The target was a methyltransferase from a Chloroflexota bacterium.

Target sequence: MGKILFPYPLYTDSRVISFYDKINLPRLLDYDQISLLTTSTSKTLVIGSNNTVFVESLKKAFSELIVIDEIADLHYQTDKFSLIIFSDFSFMNILDAEDQREAFRILLEKLEHNGEIILNLELFNGDKFLEDPSISSFVCQTEIDDEIFMFFTRQEYDYFSQILYQNFTLEILNLSGELKNTLKFDQEVRYTFLPEIKHLFKLVGLEIKQIYSSFDGSQLLENSDEAVFILGK

Starting minibinder: MIYVKIERQPDGTVSVDLYLPPGVSIDDDDVEALREEAAERDVTIQDAARMVQALLYPYGYKDFGQPTPKQAAEDAAEYERRERRAR

The two are predicted to dock like this:
Amino acid sequence: MGKILFPYPLYTDSRVISFYDKINLPRLLDYDQISLLTTSTSKTLVIGSNNTVFVESLKKAFSELIVIDEIADLHYQTDKFSLIIFSDFSFMNILDAEDQREAFRILLEKLEHNGEIILNLELFNGDKFLEDPSISSFVCQTEIDDEIFMFFTRQEYDYFSQILYQNFTLEILNLSGELKNTLKFDQEVRYTFLPEIKHLFKLVGLEIKQIYSSFDGSQLLENSDEAVFILGK
Amino acid sequence: MIYVKIERQPDGTVSVDLYLPPGVSIDDDDVEALREEAAERDVTIQDAARMVQALLYPYGYKDFGQPTPKQAAEDAAEYERRERRAR
Repeated sequence: MGKILFPYPLYTDSRVISFYDKINLPRLLDYDQISLLTTSTSKTLVIGSNNTVFVESLKKAFSELIVIDEIADLHYQTDKFSLIIFSDFSFMNILDAEDQREAFRILLEKLEHNGEIILNLELFNGDKFLEDPSISSFVCQTEIDDEIFMFFTRQEYDYFSQILYQNFTLEILNLSGELKNTLKFDQEVRYTFLPEIKHLFKLVGLEIKQIYSSFDGSQLLENSDEAVFILGK
Repeated sequence: MIYVKIERQPDGTVSVDLYLPPGVSIDDDDVEALREEAAERDVTIQDAARMVQALLYPYGYKDFGQPTPKQAAEDAAEYERRERRAR
């Protein structure tokens, strides 16, 4: 409860963007270290980023960077890439398992011979599935420009299709505690299990070169809530 | 950052727990009074969050929320390092 480990919101309201960037800043700065996890340094593709902090971090690490919002935009790219990065959990935005397989088929055609794919996933355990979807959970409060932002979430799991429905509420108050605005936005992600995703990689012809628990290169442990994959042919 | 757990309990009440990093001082009586008020009937998660904001604002603490497990572990390790150096 209270985790903000899912893809950057597609909602473009500047206040939502400012809030997300502020509360996630420590984690977003870890992307400065992504170049330490790969030897690929030429043409780089980023999929799913609309966060300027994240893109700015990658521009410092990689001199030739192309950013697309979704894999469908790749139809207009004729180039091959030495590195393909799914930004900040964006692989989880692919909601159907067949689409996940097709995504890798397309990406492997655009990946250079010795190229790598980097992605991160949130890891789920049984305790998360016990959450009551009728109850909102408090996440955090922060102040931005003399306004108070309070963030609440509600989550509902579809165990058959493995879809997580997230309802986000951002309440904006003045300093006297008066509610001035309520912003609501929703996300849907496909959650996967570690053995499941390893089978997918093997099925599509990808080898796992490394798994970390964070972009800072930390070791994956049994209680880790994130996995960062370095994949190759 | 001040870490706060605000949880609805099985009996329907709301519990509030504050975890204060080194160098943060808040009157224990004020914290206890907040926990008692949050446990009263019909308090919502939103009400409890506003109670915490009202408690922390006079002290100048504007940011609070639930830690991730990683953030909690990092803060605990930093706290222990500070305690060792202070001795």

Every structure and binding effect described here was predicted by computer, and none was measured.

## Variant 1: Gln53Phe and Tyr57Arg

We began in the binder's second helix, where Gln53 lay against the target's Gln141, Ile148 and Met150, and Tyr57 grazed its Leu175. Swapped into the starting design, these mutations boosted predicted binding, giving us the current lead.

Phe53 met the target's Ile148, Met150 and Gly177, a nonpolar patch that plausibly suited an aromatic ring. Arg57 formed a salt bridge with target Glu143, taking over from binder Lys62. Either mutation could have helped.

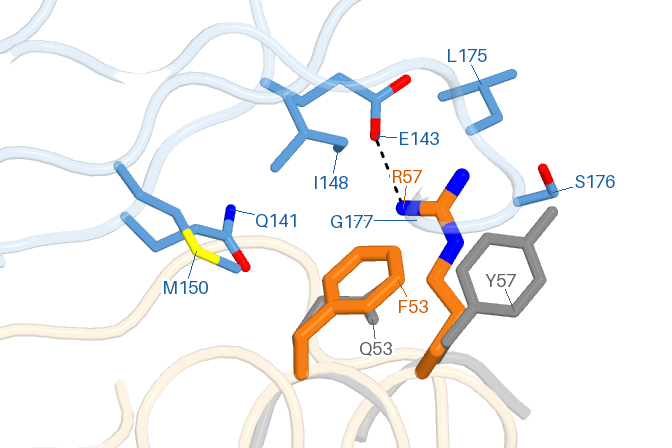
Gln53Phe and Tyr57Arg near target Glu143, Ile148 and Met150, with old side chains gray, new ones orange and target residues blue. Here and below, any dashes link polar atoms that lie close in one sampled model; the text follows the consensus of the predictions, so the two can differ.

## Variant 2: Arg57Met and Phe64His

Arg57 held that salt bridge, while Phe64, on the binder's third strand, rested against target Phe138 and Gln141. In this binder, the mutations sharply reduced predicted binding.

Met57 only brushed target Leu175. His64 kept the old contacts, including backbone hydrogen bonding with Gln141, and added a hydrogen bond to that residue. The lost charge pair and a more polar ring beside Phe138 were both plausible costs.

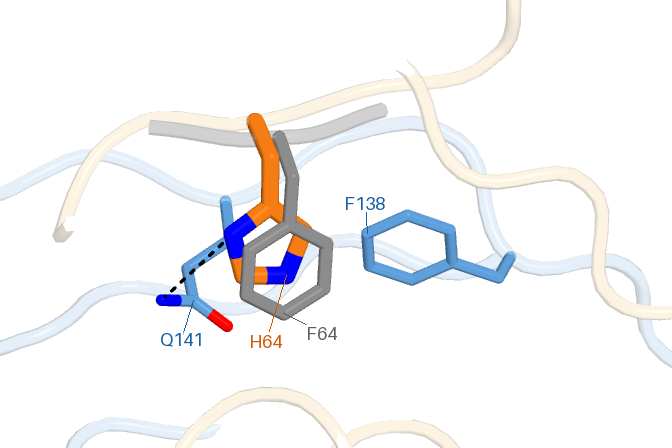
Phe64His beside target Phe138 and Gln141.

## Variant 3: Tyr61Leu and Asp75Leu

Neither the binder's loop residue Tyr61 nor Asp75, in its third helix, touched the target consistently. With both mutations made, binding was expected to be better, and this became the current lead.

The leucines made no lasting contact either. Binder Tyr3 replaced Asp63 against target Met1, and binder Gln66 settled against target Val139. The benefit may have been indirect, but the contacts did not establish its cause.

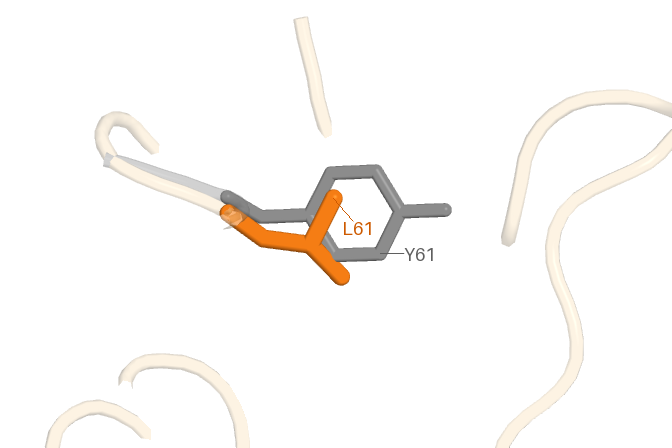
Tyr61Leu, with no target residue near enough to show.

## Variant 4: Phe64Met and Lys70Glu

Phe64 leaned on target Phe138 and Gln141, while Lys70, in the third helix, skimmed target Asn223. Carrying these mutations, the binder was predicted to bind worse than the current lead.

Both replacements kept the same partners, so the contacts offered no explanation. Flexible methionine may have fitted Phe138 less well than a flat ring, though the charge reversal could also have mattered.

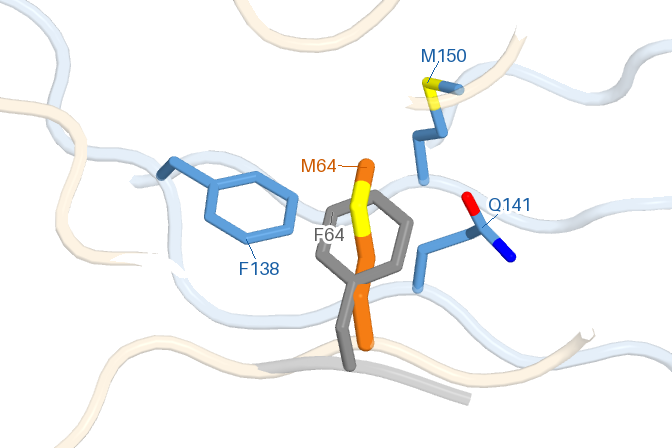
Phe64Met with target Phe138, Gln141 and Met150.

## Variant 5: Tyr3Ser and Phe64Met

Tyr3, on the binder's first strand, touched target Met1 and hydrogen-bonded to its backbone. Phe64 again started beside target Phe138 and Gln141. The modelled complex held together much less tightly than the current lead's.

Met64 kept its partners, but little Ser3 hardly reached Met1. Binder Arg57 also traded its Glu143 salt bridge for a hydrogen bond to the target's Leu175 backbone. Those losses might explain the steeper fall than in variant 4.

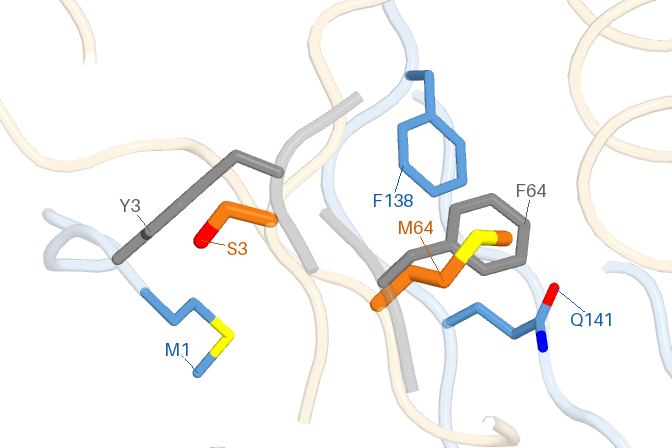
Tyr3Ser and Phe64Met with target Met1, Phe138 and Gln141.

## Variant 6: Ala49Met and Arg57Ile

In the second helix, Ala49 nestled against target Phe138 and Phe152, and Arg57 paired with target Glu143. Swapped into the current lead, these mutations severely impaired predicted binding.

No reliable bound arrangement emerged, leaving no contacts to inspect. Methionine may have been too large for alanine's space, and isoleucine could not supply a salt bridge.

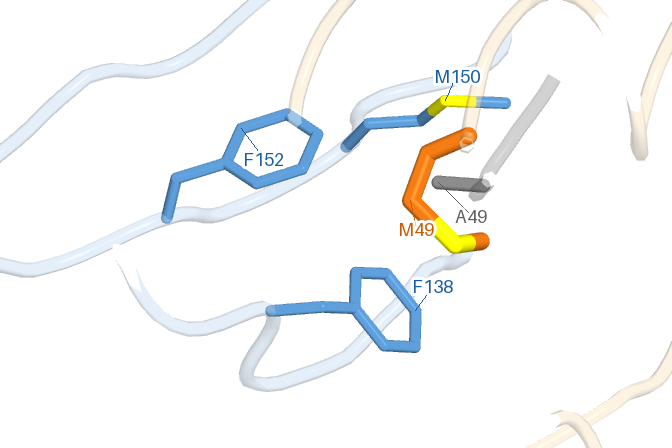
Ala49Met among target Phe138, Met150 and Phe152.

## Variant 7: Tyr3Phe and Gln46Arg

Tyr3 hydrogen-bonded to the target's Met1 backbone, and Gln46, in the second helix, touched target Phe152. In this binder, the mutations reduced computed binding.

Arg46 kept Phe152 and gained a hydrogen bond to target Thr169 and a salt bridge with target Glu171. Phe3 still touched Met1 but lacked the hydrogen-bonding hydroxyl. Perhaps that loss outweighed the gains; added contacts did not guarantee improvement.

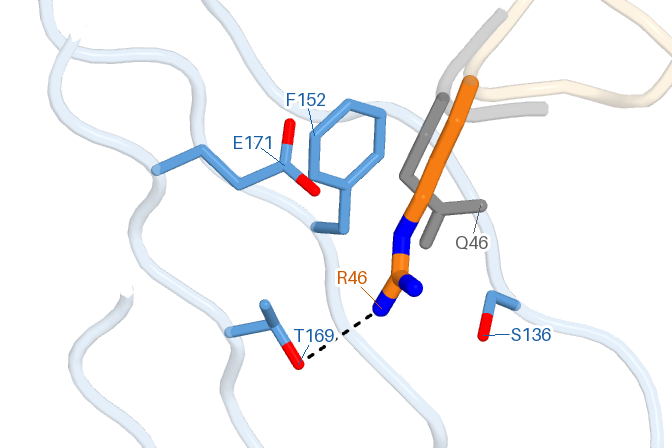
Gln46Arg near target Phe152, Thr169 and Glu171.

## Variant 8: Met1Gln and Arg50Ile

The binder's Met1 touched the target's own Met1. Arg50, in the second helix, lay along target Met150 and formed a salt bridge with target Glu171. With these mutations, binding was likely to be poorer.

Gln1 kept its contact and added a hydrogen bond to the target's Met1 backbone. Ile50 retained only Met150, suggesting that Glu171 missed its polar partner.

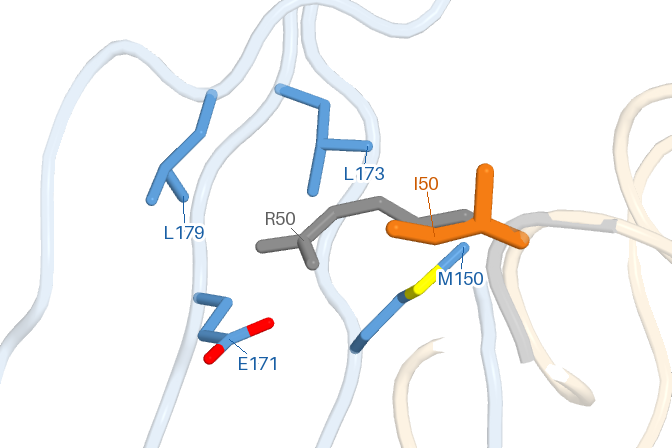
Arg50Ile with target Met150, Glu171 and Leu173.

## Variant 9: Ile6Tyr and Phe53Met

Ile6, on the first strand, touched target Phe138, and Phe53 covered target Ile148, Met150 and Gly177. Carrying these mutations, the binder was expected to bind worse than the current lead.

Tyr6 stayed on Phe138, while Met53 exchanged Gly177 for Gln141. Binder Arg8, Ile45 and Lys62 lost their contacts with target Ile135, Phe138 and Gln141, respectively. The bulkier tyrosine may have nudged the interface out of place.

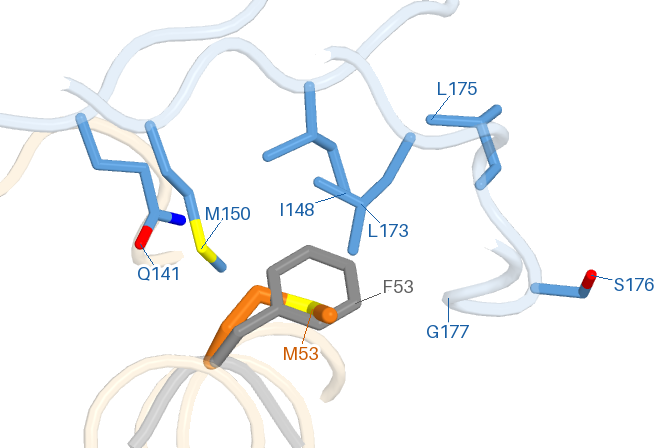
Phe53Met near target Gln141, Ile148, Met150 and Gly177.

## Variant 10: Ile45Leu and Gln46Leu

Ile45, in the second helix, spanned target Phe138 and Phe152, and Gln46 also touched Phe152. The modelled complex was less tight than the current lead's.

Leu45 left Phe138 for target Ser136 and Ser137, while Leu46 reached target Glu171. Binder Arg50 swapped its Glu171 salt bridge for a hydrogen bond to the target's Gly177 backbone, and binder Ala49 shifted from Phe152 to Met150. Both leucines had acquired polar neighbors, probably a poor exchange.

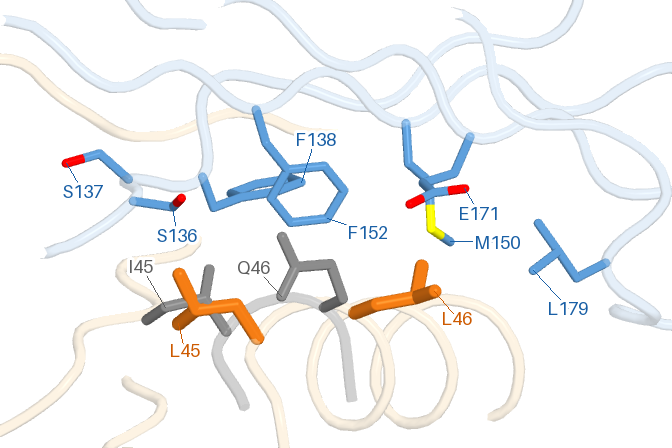
Ile45Leu and Gln46Leu near target Ser136, Phe138, Phe152 and Glu171.

## Variant 11: Ile45Met and Phe64Asn

Ile45 and Phe64 both touched target Phe138, along with target Phe152 and Gln141, respectively. Swapped into the current lead, these mutations greatly impaired predicted binding.

Met45 touched only target Ser137. Asn64 added a hydrogen bond to Gln141 but let go of Phe138, and binder Lys62 lost its hydrogen bond to Gln141. Uncovering the target's aromatic rings was the likely cost.

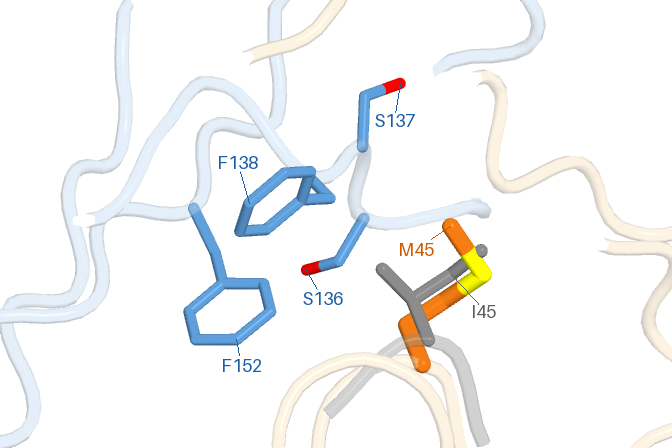
Ile45Met beside target Ser137, Phe138 and Phe152.

## Variant 12: Gln46Tyr and Arg50Met

Gln46 met target Phe152, and Arg50 engaged target Met150 and Glu171. In this binder, the mutations strongly reduced computed binding.

Tyr46 lay against Phe152 and Glu171, while Met50 touched target Met150, Leu173 and Gly177. Despite this broader contact, the salt bridge was gone, and crowding Glu171 without satisfying its charge may have been costly.

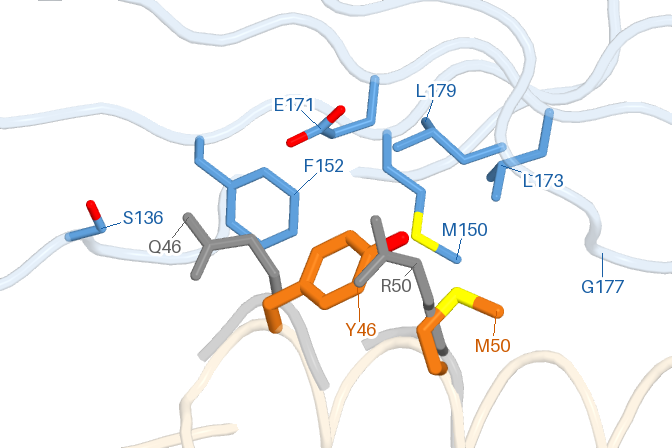
Gln46Tyr and Arg50Met near target Met150, Phe152, Glu171 and Leu173.

## Variant 13: Arg50Tyr and Phe53Leu

Arg50 again started against target Met150 and Glu171, with Phe53 over target Ile148, Met150 and Gly177. With these mutations, binding was expected to be comparable, and the current lead stayed in place.

Tyr50 touched Met150 and target Leu173 and hydrogen-bonded to Glu171. Leu53 met target Gln141 and Ile148, and nearby contacts rearranged. Unlike isoleucine or methionine, tyrosine offered Glu171 a polar partner, which perhaps substituted for the salt bridge.

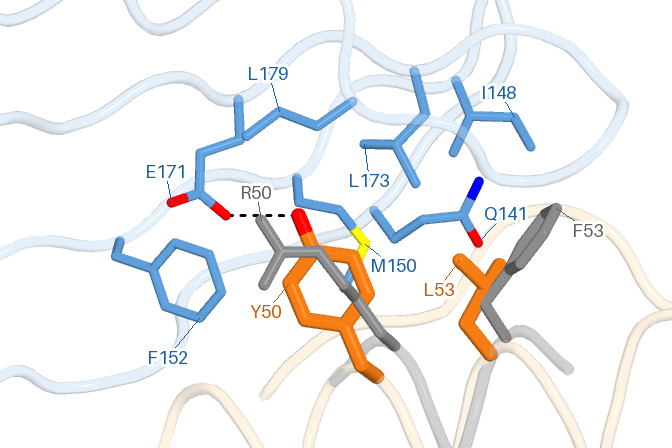
Arg50Tyr and Phe53Leu near target Gln141, Ile148, Met150, Glu171 and Leu173.

## Variant 14: Ile45Leu and Gln46Glu

Ile45 bridged target Phe138 and Phe152, with Gln46 alongside on Phe152. Carrying these mutations, the binder was predicted to bind worse than the current lead.

Leu45 again left Phe138 for target Ser136 and Ser137, suggesting that isoleucine's shape mattered. Glu46 kept Phe152 but sat close to target Glu171, where like charges probably repelled.

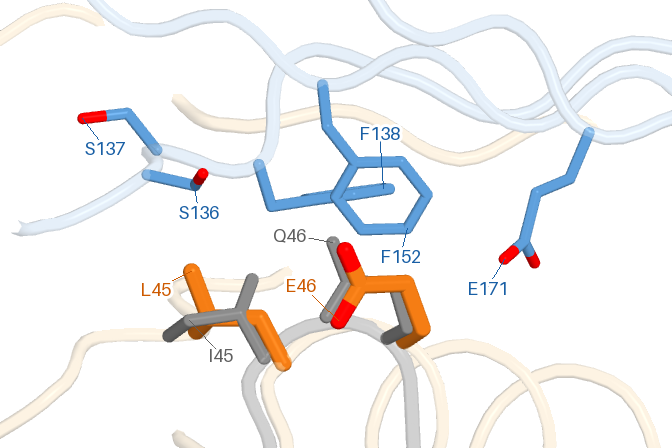
Ile45Leu and Gln46Glu near target Ser136, Phe138, Phe152 and Glu171.

## Variant 15: Tyr3Phe and Gln66Phe

Tyr3 engaged target Met1. The binder's loop residue Gln66 touched target Phe138 and Val139, sharing backbone hydrogen bonding with Val139. The modelled complex was less tight than the current lead's.

Phe3 had no persistent target contact, and Phe66 kept only the backbone interaction. Either loss could have been responsible.

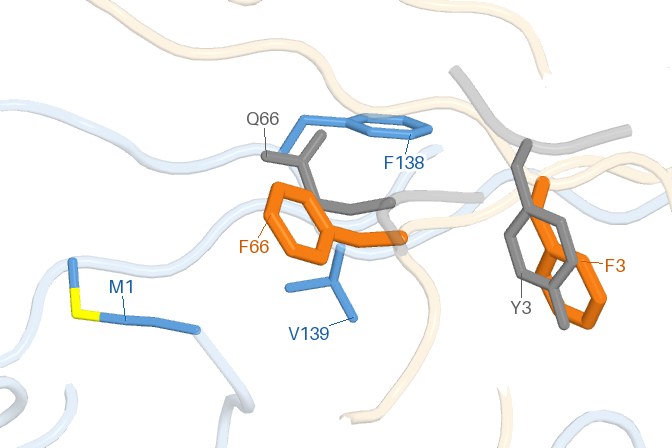
Tyr3Phe and Gln66Phe with target Met1, Phe138 and Val139.

## What the predictions favored

The best design was variant 3, carrying Gln53Phe, Tyr57Arg, Tyr61Leu and Asp75Leu. It had a confidently modelled interface and was predicted to bind far better than the start.

Final sequence: MIYVKIERQPDGTVSVDLYLPPGVSIDDDDVEALREEAAERDVTIQDAARMVFALLRPYGLKDFGQPTPKQAAELAAEYERRERRAR

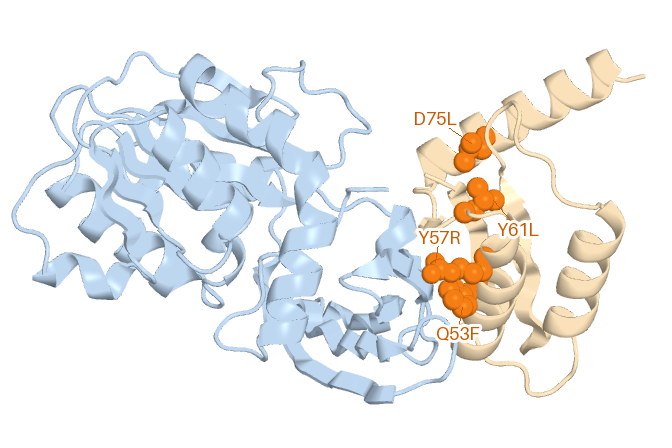
The final complex, with the target pale blue, the binder pale orange and side chains changed from the start as orange spheres.

Mutations always came in pairs, so each position's preference remained an inference. The predictions favored nonpolar cover for the target's Phe138, Phe152, Ile148 and Met150. The binder supplied it with isoleucines at 6 and 45, a small alanine at 49, and phenylalanines at 53 and 64, although Leu53 was tolerated alongside Tyr50. Backbone hydrogen bonds from binder residues 64 and 66 to target Gln141 and Val139 anchored the strand edge.

Around that core, the predictions favored polar partners: binder Arg57 for target Glu143, Arg50 or a hydrogen-bonding tyrosine for target Glu171, and Tyr3 for the target's Met1 backbone. Glutamine remained the preferred residue at binder positions 46 and 66. The changes to avoid appeared to be extra bulk at 6 or 49, replacing Ile45 or Phe64, a negative charge at 46, and purely nonpolar side chains at 50 or 57.